# Mutational analysis of a minibinder against a Thalassotalea sigma factor

The target is an RNA polymerase sigma-70 factor of the ECF subfamily from Thalassotalea.

Target sequence: MEQAKIDLLVIEMQQGSEAAFKEIFDYFQPSLVRFSYKVCCNEQMAKDAVQNSWLKVTKSIGKLKDPRAFKSWLYQMVRWQSIDLVKKAANDPLEFTEQDASSVSQHTGVEEMQSSLLALINLLPEIDRQAIYLFYLEEMKIKEIATILSTPEGTIKSRLNRARNMLKVKIEQLGE

Starting minibinder: MSEEERRKRKKFMRLIILALQLEDLQFELSLTDYYDQDDPIYRRQVSSFRRGLEEEIEAIREEIRRL

Folding the sequences together gives this model.
């Protein structure tokens, strides 16, 4: 979906269009759940955080001054909701948080390579992992990432550079 | 930076990106385990969607093998 179309749908959502909301929801929902999962590492929390975020979007969309900032604003809200649920779970130790049960290890060449690369990424600080994901997978600009992670642009640039260098060093040590 | 080091850095970053893309697709596939499958029409739609995800996963695996 082109950015110009997203901007128009956001304006229509601000005017109360349910059809525009449905198009925006259908477009963003899968990527928001994936992003929330990168933050909270729990499938059900990710679904809940994204649901909570959409409820807040419907109440707050009128406050958004620039429709072009909708994507970064939406992702920032998803991140906040994800962090809140993680904090809630940490304060209730009886609540079981299911780790990703879909990770049945298969020990072929590709699966072993993927597992090693993901393990290296998981050694990064949370902000660094999230910055790498947003920059390379979501192809976001540094300014958007800075908004989403509540972190200055210069810091995002330096964190991305440091993360790449650390990953390079680690993979060279593994002989890759 | 030498030309060999630049090529190595590009290959390495491509592998990182592919690993993350593969994880996203595998996560999306796992979400289909929770879709309602009692409705035969819905079940067929879910099966087609799953097959599409599995094809994308295999394409990425092939690209990783080639690197």
């Amino acid at each position: 979906m082109e950015q110009a179309k997203i901007d128009l749908l956001v304006i229509e959502m601000q005017q109360g269009s349910e059809a525009a909301f449905k198009e925006i929801f259908d477009y963003f929902q899968p990527s928001l759940v994936r992003f929330s999962y990168k933050v909270c590492c729990n499938e059900q929390m990710a679904k809940d955080a994204v649901q909570n975020s959409w409820l807040k979007v419907t109440k707050s969309i009128g406050k958004l001054k620039d429709p072009r900032a909708f994507k970064s604003w939406l992702y920032q809200m998803v991140r906040w909701q994800s962090i809140d649920l993680v904090k809630k779970a940490a304060n209730d130790p009886l609540e079981f948080t299911e780790q990703d049960a879909s990770s049945v290890s298969q020990h072929t060449g590709v699966e072993e390579m993927q597992s090693s690369l993901l393990a290296l990424i998981n050694l990064l600080p949370e902000i660094d992992r999230q910055a790498i994901y947003l920059f390379y997978l979501e192809e976001m600009k540094i300014k958007e990432i800075a908004t989403i992670l509540s972190t200055p642009e210069g810091t995002i640039k330096s964190r991305l550079n440091r993360a790449r260098n650390m990953l390079k060093v680690k993979i060279e040590q593994l002989g890759e | 930076m030498s030309e060999e080091e630049r090529r190595k850095r590009k290959k390495f970053m491509r592998l990182i990106i592919l690993a993350l893309q593969l994880e996203d697709l595998q996560f999306e596939l796992s979400l289909t385990d929770y879709y309602d499958q009692d409705d035969p029409i819905y079940r067929r739609q879910v099966s087609s969607f799953r097959r599409g995800l599995e094809e994308e996963i295999e394409a990425i695996r092939e690209e990783i093998r080639r690197l």

All structures here are computer models, and every effect on binding is predicted from their interfaces rather than measured.

## 1. L20M

Leu20, in the binder's first helix, rests against the target's Ile121 and Leu137. The predicted consequence of L20M is essentially preserved binding. Methionine keeps these contacts and reaches the target's Ile132 and Tyr133, suggesting that a flexible hydrophobic chain fits here without added benefit. The starting design remains the parent, meaning the best design so far.

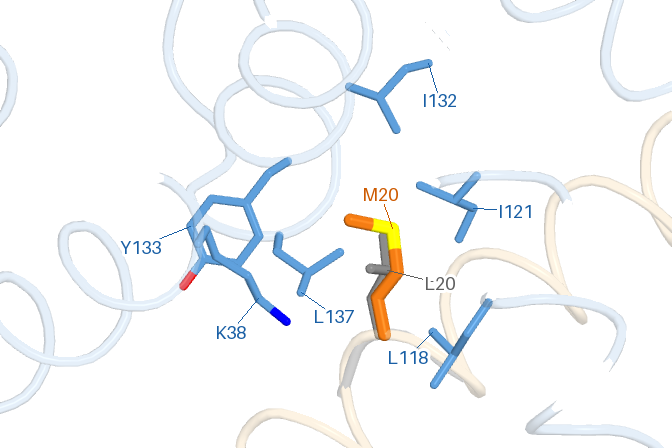
L20M beside target Ile121, Ile132, Tyr133 and Leu137, with the old side chain gray, the new one orange and target residues blue. In every panel, a dashed line is a polar contact in that particular model; the description keeps to bonds found in a majority of the models.

## 2. I16F

Ile16, one turn earlier, contacts the target's Leu117, Ile121 and Leu167. In mutant I16F, predicted binding is greatly diminished, and no reliable complex emerges. The rigid phenyl ring may be too bulky for this aliphatic patch.

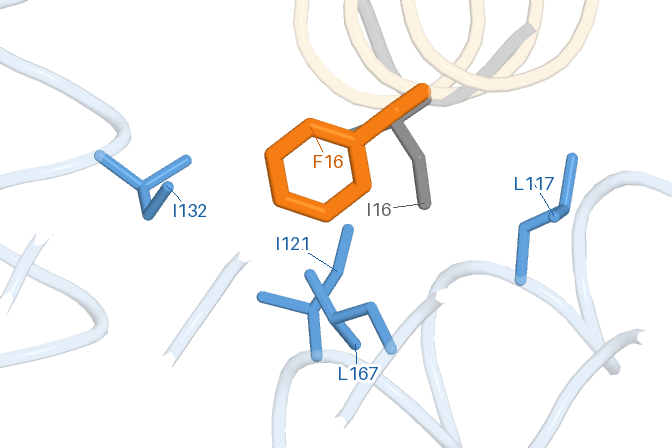
I16F overlaid on the parent's pose, with target Leu117, Ile121 and Leu167.

## 3. L31Q

Leu31, late in the first helix, lies against the target's Glu43. For the L31Q variant, computed affinity improves. Glutamine retains that contact and hydrogen-bonds to both Glu43 and the target's Lys47, while binder Phe12 gains contact with target Glu172. An amide probably suits these charged neighbours better than a hydrocarbon does. This variant becomes the parent.

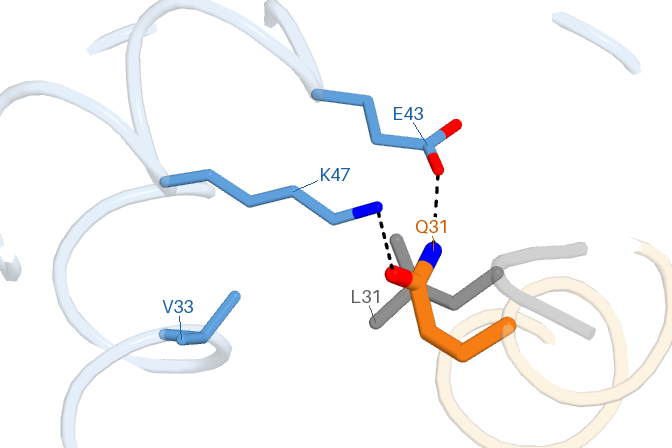
L31Q with target Val33, Glu43 and Lys47.

## 4. E5A, L20G, E23A and Q26R

Along the first helix, Glu5 grazes target Lys168, and Leu20 meets Ile121 and Leu137. Binder Glu23 forms a salt bridge with Lys38 and touches Leu118, while binder Gln26 hydrogen-bonds to Gln114. Carrying E5A, L20G, E23A and Q26R, the binder is predicted to fall far short of the parent, and its placement is uncertain. Lost hydrophobic packing and a lost salt bridge are plausible causes, but the mutations' effects cannot be separated.

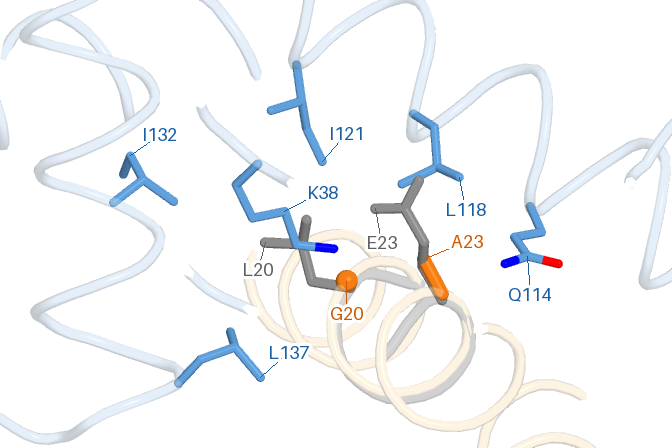
L20G and E23A superimposed on the parent's pose, near target Lys38, Leu118, Ile121 and Leu137.

## 5. A19K

Ala19, midway along the first helix, sits against the target's Leu117. The modelled consequence of A19K is severely weakened binding, with no dependable docking. The helix probably approaches the target too closely here to admit a long, charged side chain.

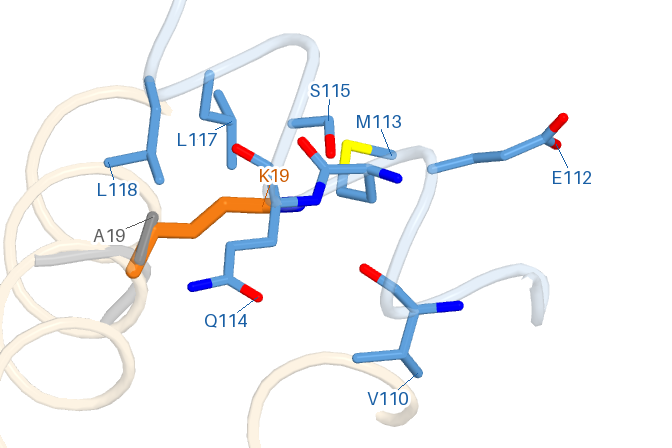
A19K laid onto the parent's pose, with target Met113, Gln114, Leu117 and Leu118.

## 6. L20Y

This mutation replaces the binder leucine that contacts the target's Ile121 and Leu137. Mutant L20Y shows sharply diminished predicted binding and lacks a trustworthy bound structure. Since methionine is tolerated, the difficulty may be tyrosine's rigid ring or the burial of its hydroxyl group.

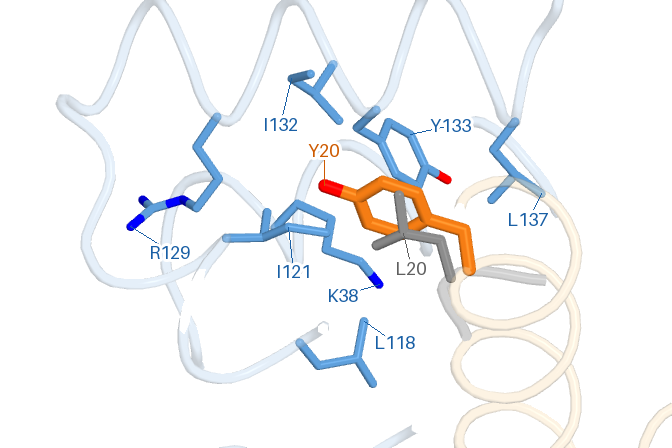
L20Y among target Ile121, Ile132, Tyr133 and Leu137.

## 7. E5T, L20V, E23H and E28L

Binder Glu5 brushes target Lys168, and Leu20 lies on Ile121 and Leu137. Further along the first helix, Glu23 and Glu28 pair with the target's Lys38 and Arg34, respectively. For the variant combining E5T, L20V, E23H and E28L, expected affinity declines steeply, leaving the binding mode unresolved. Removing these acidic partners while shortening a hydrophobic contact could explain the decline, though no single mutation can be blamed.

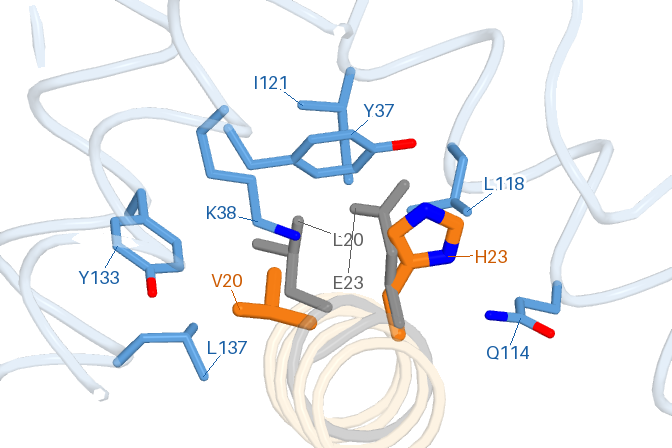
L20V and E23H placed on the parent's pose, with target Lys38, Leu118, Ile121 and Leu137.

## 8. A19F

Here the binder's Ala19 methyl group, adjoining target Leu117, gives way to an aromatic side chain. With A19F, the binder is computed to perform far below the parent and cannot be positioned reliably. Lysine and phenylalanine differ chemically but are both large, so limited space is the simplest explanation for both results.

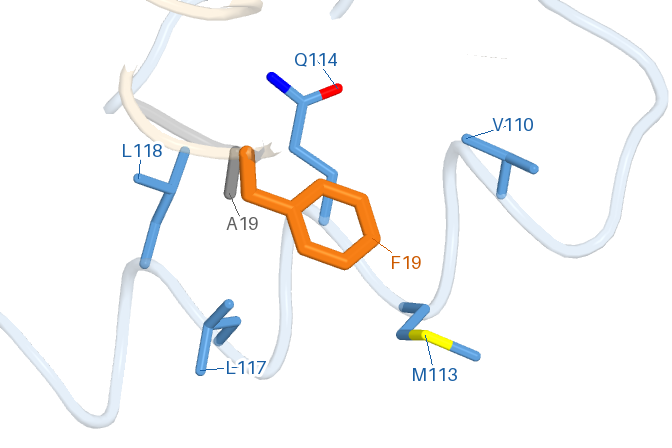
A19F near target Met113, Gln114, Leu117 and Leu118.

## 9. L15I

Leu15, in the first helix, also contacts the target's Leu117. The predicted consequence of L15I is much weaker binding, without a credible complex. Isoleucine branches closer to the backbone and may disturb packing or the helix, but the contacts do not explain so large an effect.

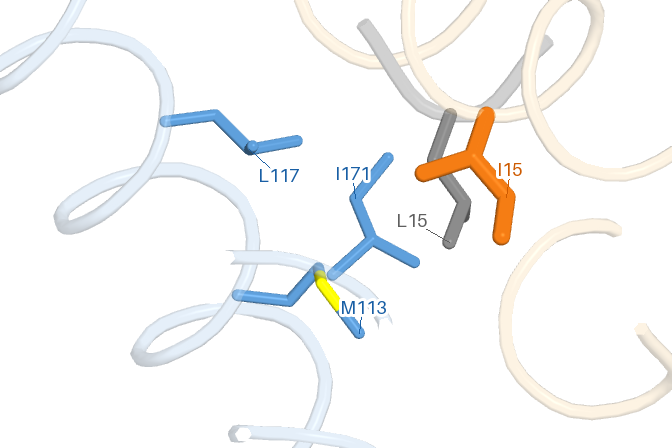
L15I with target Met113, Leu117 and Ile171.

## 10. M13Y

Met13, in the first helix, lies against the target's Tyr136 and Arg164. In mutant M13Y, modelled binding is strongly diminished, and the binder's position is poorly defined. Tyrosine's hydroxyl may lack a suitable partner here, although this is conjecture.

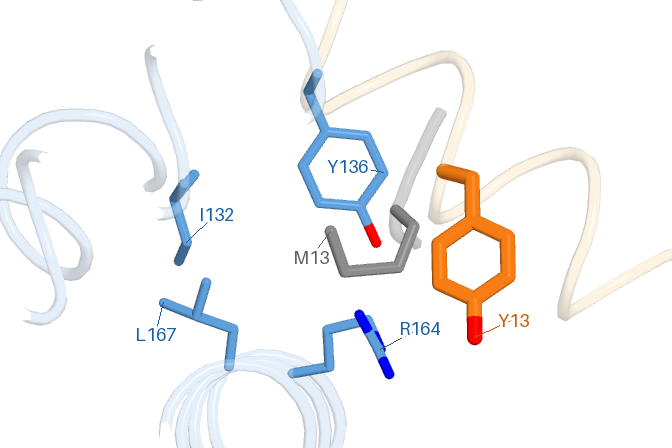
M13Y beside target Ile132, Tyr136, Arg164 and Leu167.

## 11. E23F

Binder Glu23 both pairs with target Lys38 and leans on Leu118. For the E23F variant, predicted affinity drops substantially, and no convincing arrangement is found. Phenylalanine might complement the leucine but cannot replace the salt bridge, which suggests that charge matters here, perhaps together with shape.

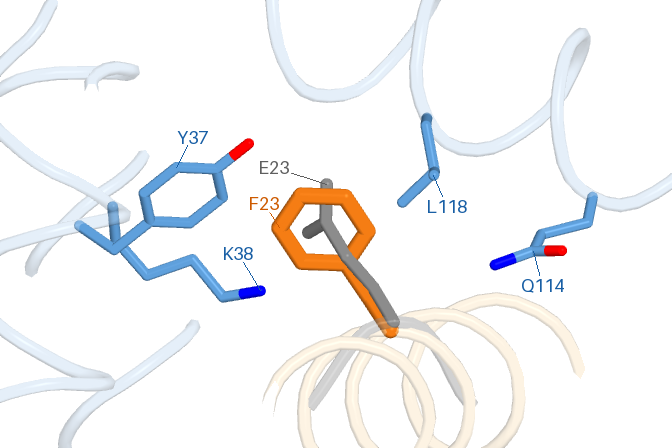
E23F overlaid on the parent's pose, with target Tyr37, Lys38 and Leu118.

## 12. F27Q

Phe27, in the first helix, nestles among the target's Val33, Arg34, Tyr37 and Glu43. The binder carrying F27Q is expected to underperform the parent by a wide margin, with no well-supported bound state. Glutamine presumably cannot replace the broad nonpolar surface that the ring presents to these side chains.

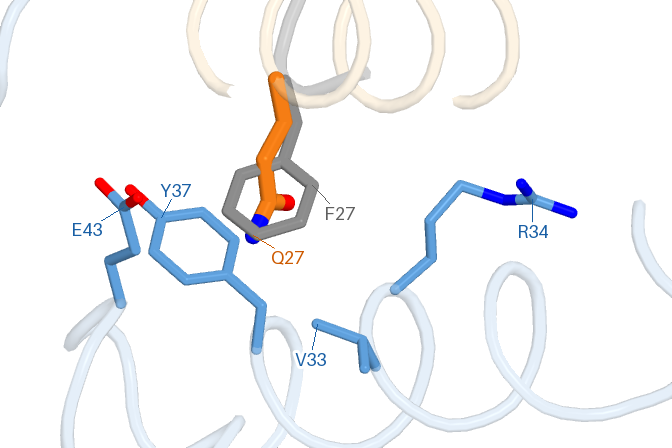
F27Q superimposed on the parent's pose, among target Val33, Arg34, Tyr37 and Glu43.

## 13. R9D

Arg9, early in the first helix, hydrogen-bonds to the target's Asn165 and lies near its likewise positive Arg164. The computed consequence of R9D is strengthened binding. Aspartate contacts target Lys168 and forms a salt bridge with it, so the charge reversal probably exchanges repulsion for attraction. Although binder Ile16 loses contact with target Leu117, this variant becomes the parent.

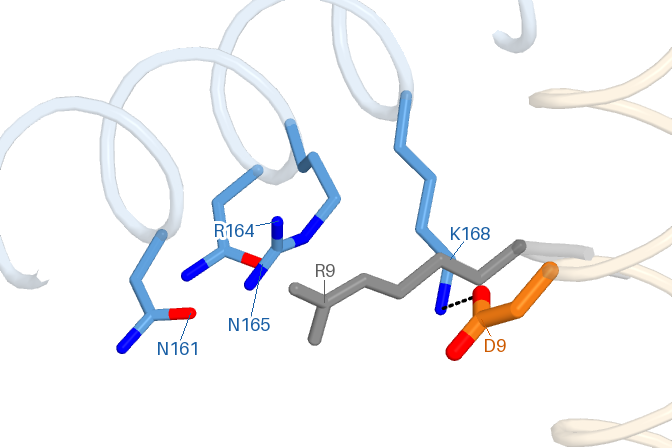
R9D with target Arg164, Asn165 and Lys168.

## 14. M13W

Binder Met13 still touches the target's Tyr136 and Arg164. In mutant M13W, predicted binding is roughly preserved. Tryptophan keeps these contacts and extends to target Ile132 and Leu167. Elsewhere, binder Asp9 pairs with Arg164 and Ile16 regains Leu117, while binder Glu28 loses its packing against Arg34.

The broader contact brings no clear gain, and the parent is retained. Because the larger tryptophan is accommodated, bulk alone cannot explain the result with tyrosine.

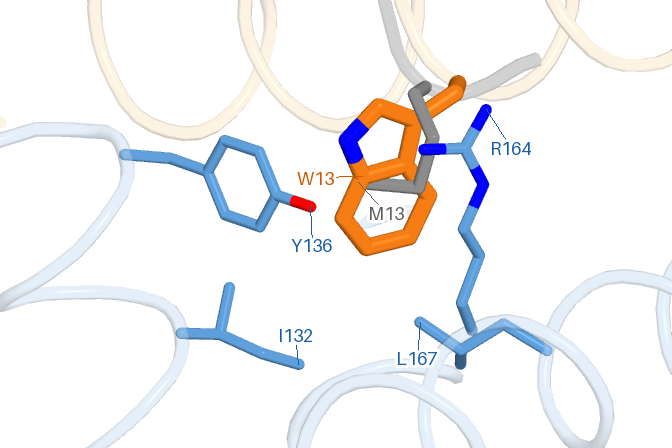
M13W against target Ile132, Tyr136, Arg164 and Leu167.

## 15. M13W, E28D, S30R and I64M

In the first helix, Met13 contacts target Tyr136 and Arg164, Glu28 pairs with Arg34, and Ser30 has no persistent partner. Ile64, in the second helix, touches target Val110. For the variant with M13W, E28D, S30R and I64M, modelled affinity improves.

Trp13 again adds the target's Ile132 and Leu167, Asp28 retains the salt bridge to Arg34, and Arg30 forms a new one with Glu43. Binder Met64 extends from Val110 to Met113 and Gln114. Among unchanged binder residues, Leu15 gains Met113, Ile16 regains Leu117 and the Ala19 backbone hydrogen-bonds to Gln114, whereas Phe12 loses Lys168.

Since M13W alone is about neutral, the gain probably involves the other mutations, perhaps through the new charge pair or wider second-helix packing. Their individual contributions are unknown, and all four pass into the new parent.

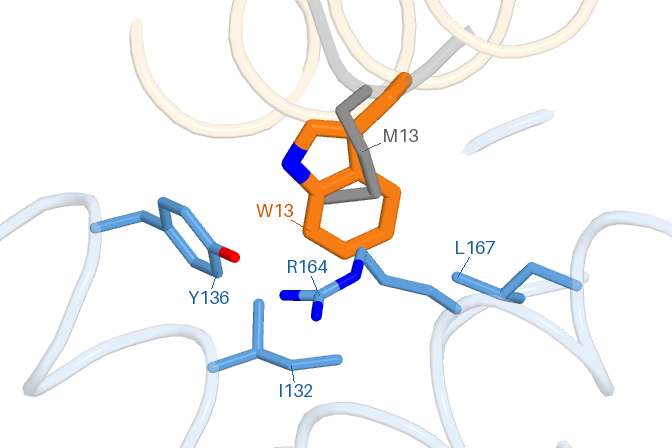
M13W in the combined variant, with target Ile132, Tyr136, Arg164 and Leu167.

## 16. E23Y, Q26E, D28P and R30V

Binder Glu23, Asp28 and Arg30 form salt bridges with the target's Lys38, Arg34 and Glu43, respectively, and binder Gln26 hydrogen-bonds to Gln114. With E23Y, Q26E, D28P and R30V, the binder is predicted to trail the parent badly, and its docking is unreliable. These mutations remove the charge pairs and introduce a proline that could distort the first helix, but their effects are confounded.

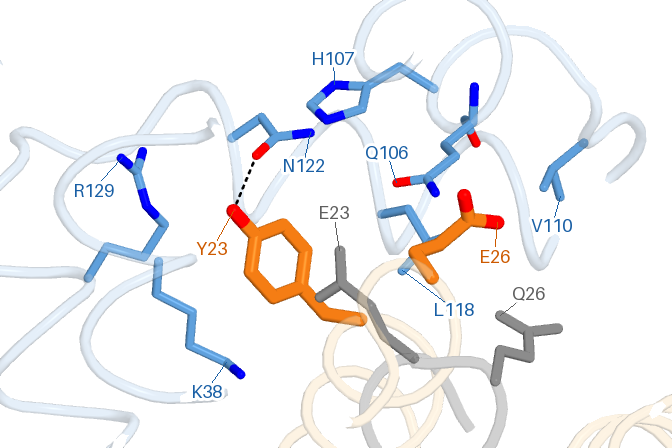
E23Y and Q26E, with target residues including Lys38, Val110 and Leu118.

## 17. A19H, L20T, E23I and D24L

Binder Ala19 adjoins target Gln114 and Leu117, and Leu20 contacts Ile121 and Leu137. Binder Glu23 and Asp24 both pair with Lys38, and Asp24 also hydrogen-bonds to Tyr133. The expected consequence of A19H, L20T, E23I and D24L is drastically weakened binding, with no secure placement. Crowding at position 19, polarity at 20 and the loss of Lys38's acidic partners may all contribute.

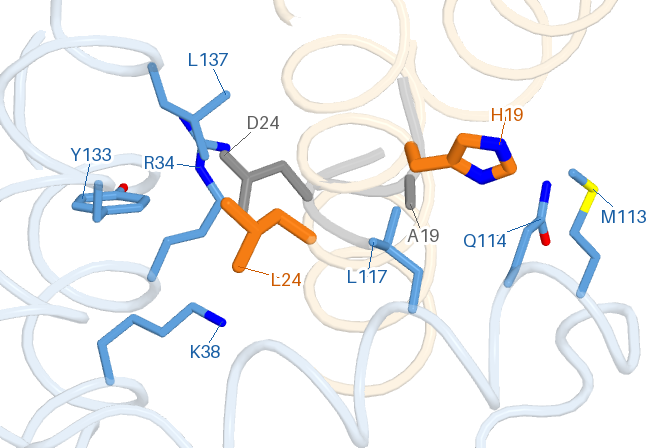
D24L and A19H near target Arg34, Lys38, Gln114, Leu117 and Tyr133.

## 18. F12N, A19S, L20P and D28M

In the first helix, Phe12 contacts target Ile171 and Glu176, Ala19 meets Gln114 and Leu117, Leu20 touches Ile121 and Leu137, and Asp28 pairs with Arg34. In the mutant combining F12N, A19S, L20P and D28M, computed binding is heavily diminished, and the complex is ill defined. A mid-helix proline is a plausible cause, as are the lost aromatic surface and salt bridge. Serine's own effect remains unknown.

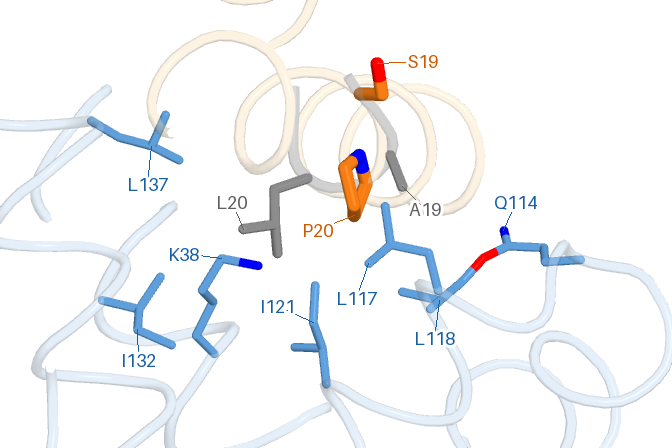
L20P and A19S with target Gln114, Leu117, Ile121 and Leu137.

## The final design and the target's preferences

The best design is variant 15, which carries R9D, M13W, E28D, S30R, L31Q and I64M. Its interface is modelled with confidence, and it is predicted to bind far better than the starting design.

Final sequence: MSEEERRKDKKFWRLIILALQLEDLQFDLRQTDYYDQDDPIYRRQVSSFRRGLEEEIEAIREEMRRL

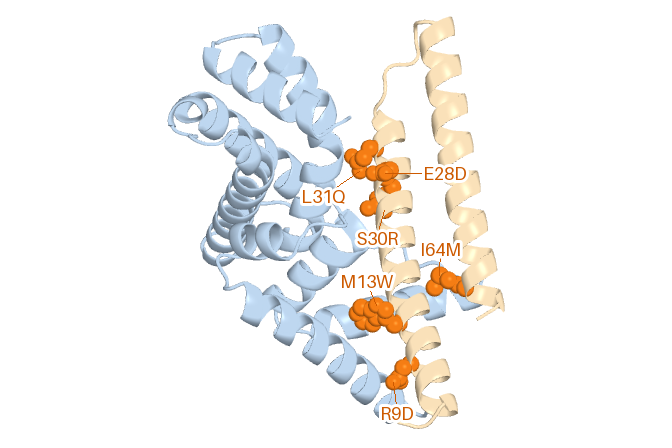
The final complex, with the target pale blue, the binder pale orange and side chains that differ from the start as orange spheres.

The predictions favor a binder whose first helix fits closely against the target's Leu117, Ile121, Leu137 and Leu167. This means leucine at binder position 15, isoleucine at 16, a small alanine at 19, and leucine or methionine at 20. Position 13 accepts methionine or tryptophan against target Tyr136, and position 27 favors phenylalanine beside target Val33 and Tyr37. The second helix adds packing around target Val110, including methionine at binder position 64.

Around this core, the models favor complementary polar groups. Aspartate at binder position 9 faces target Lys168, and acidic residues at 23, 24 and 28 meet Lys38 and Arg34. Glutamine at 31 and arginine at 30 engage target Glu43. The support is most direct for positions 9, 23 and 31, where single mutations test the preference.

The predictions disfavor aromatic rings at binder positions 16, 19, 20 and 23, lysine at 19, tyrosine at 13, isoleucine at 15 and glutamine at 27. Prolines in the first helix also appear risky, although they occur only alongside other mutations.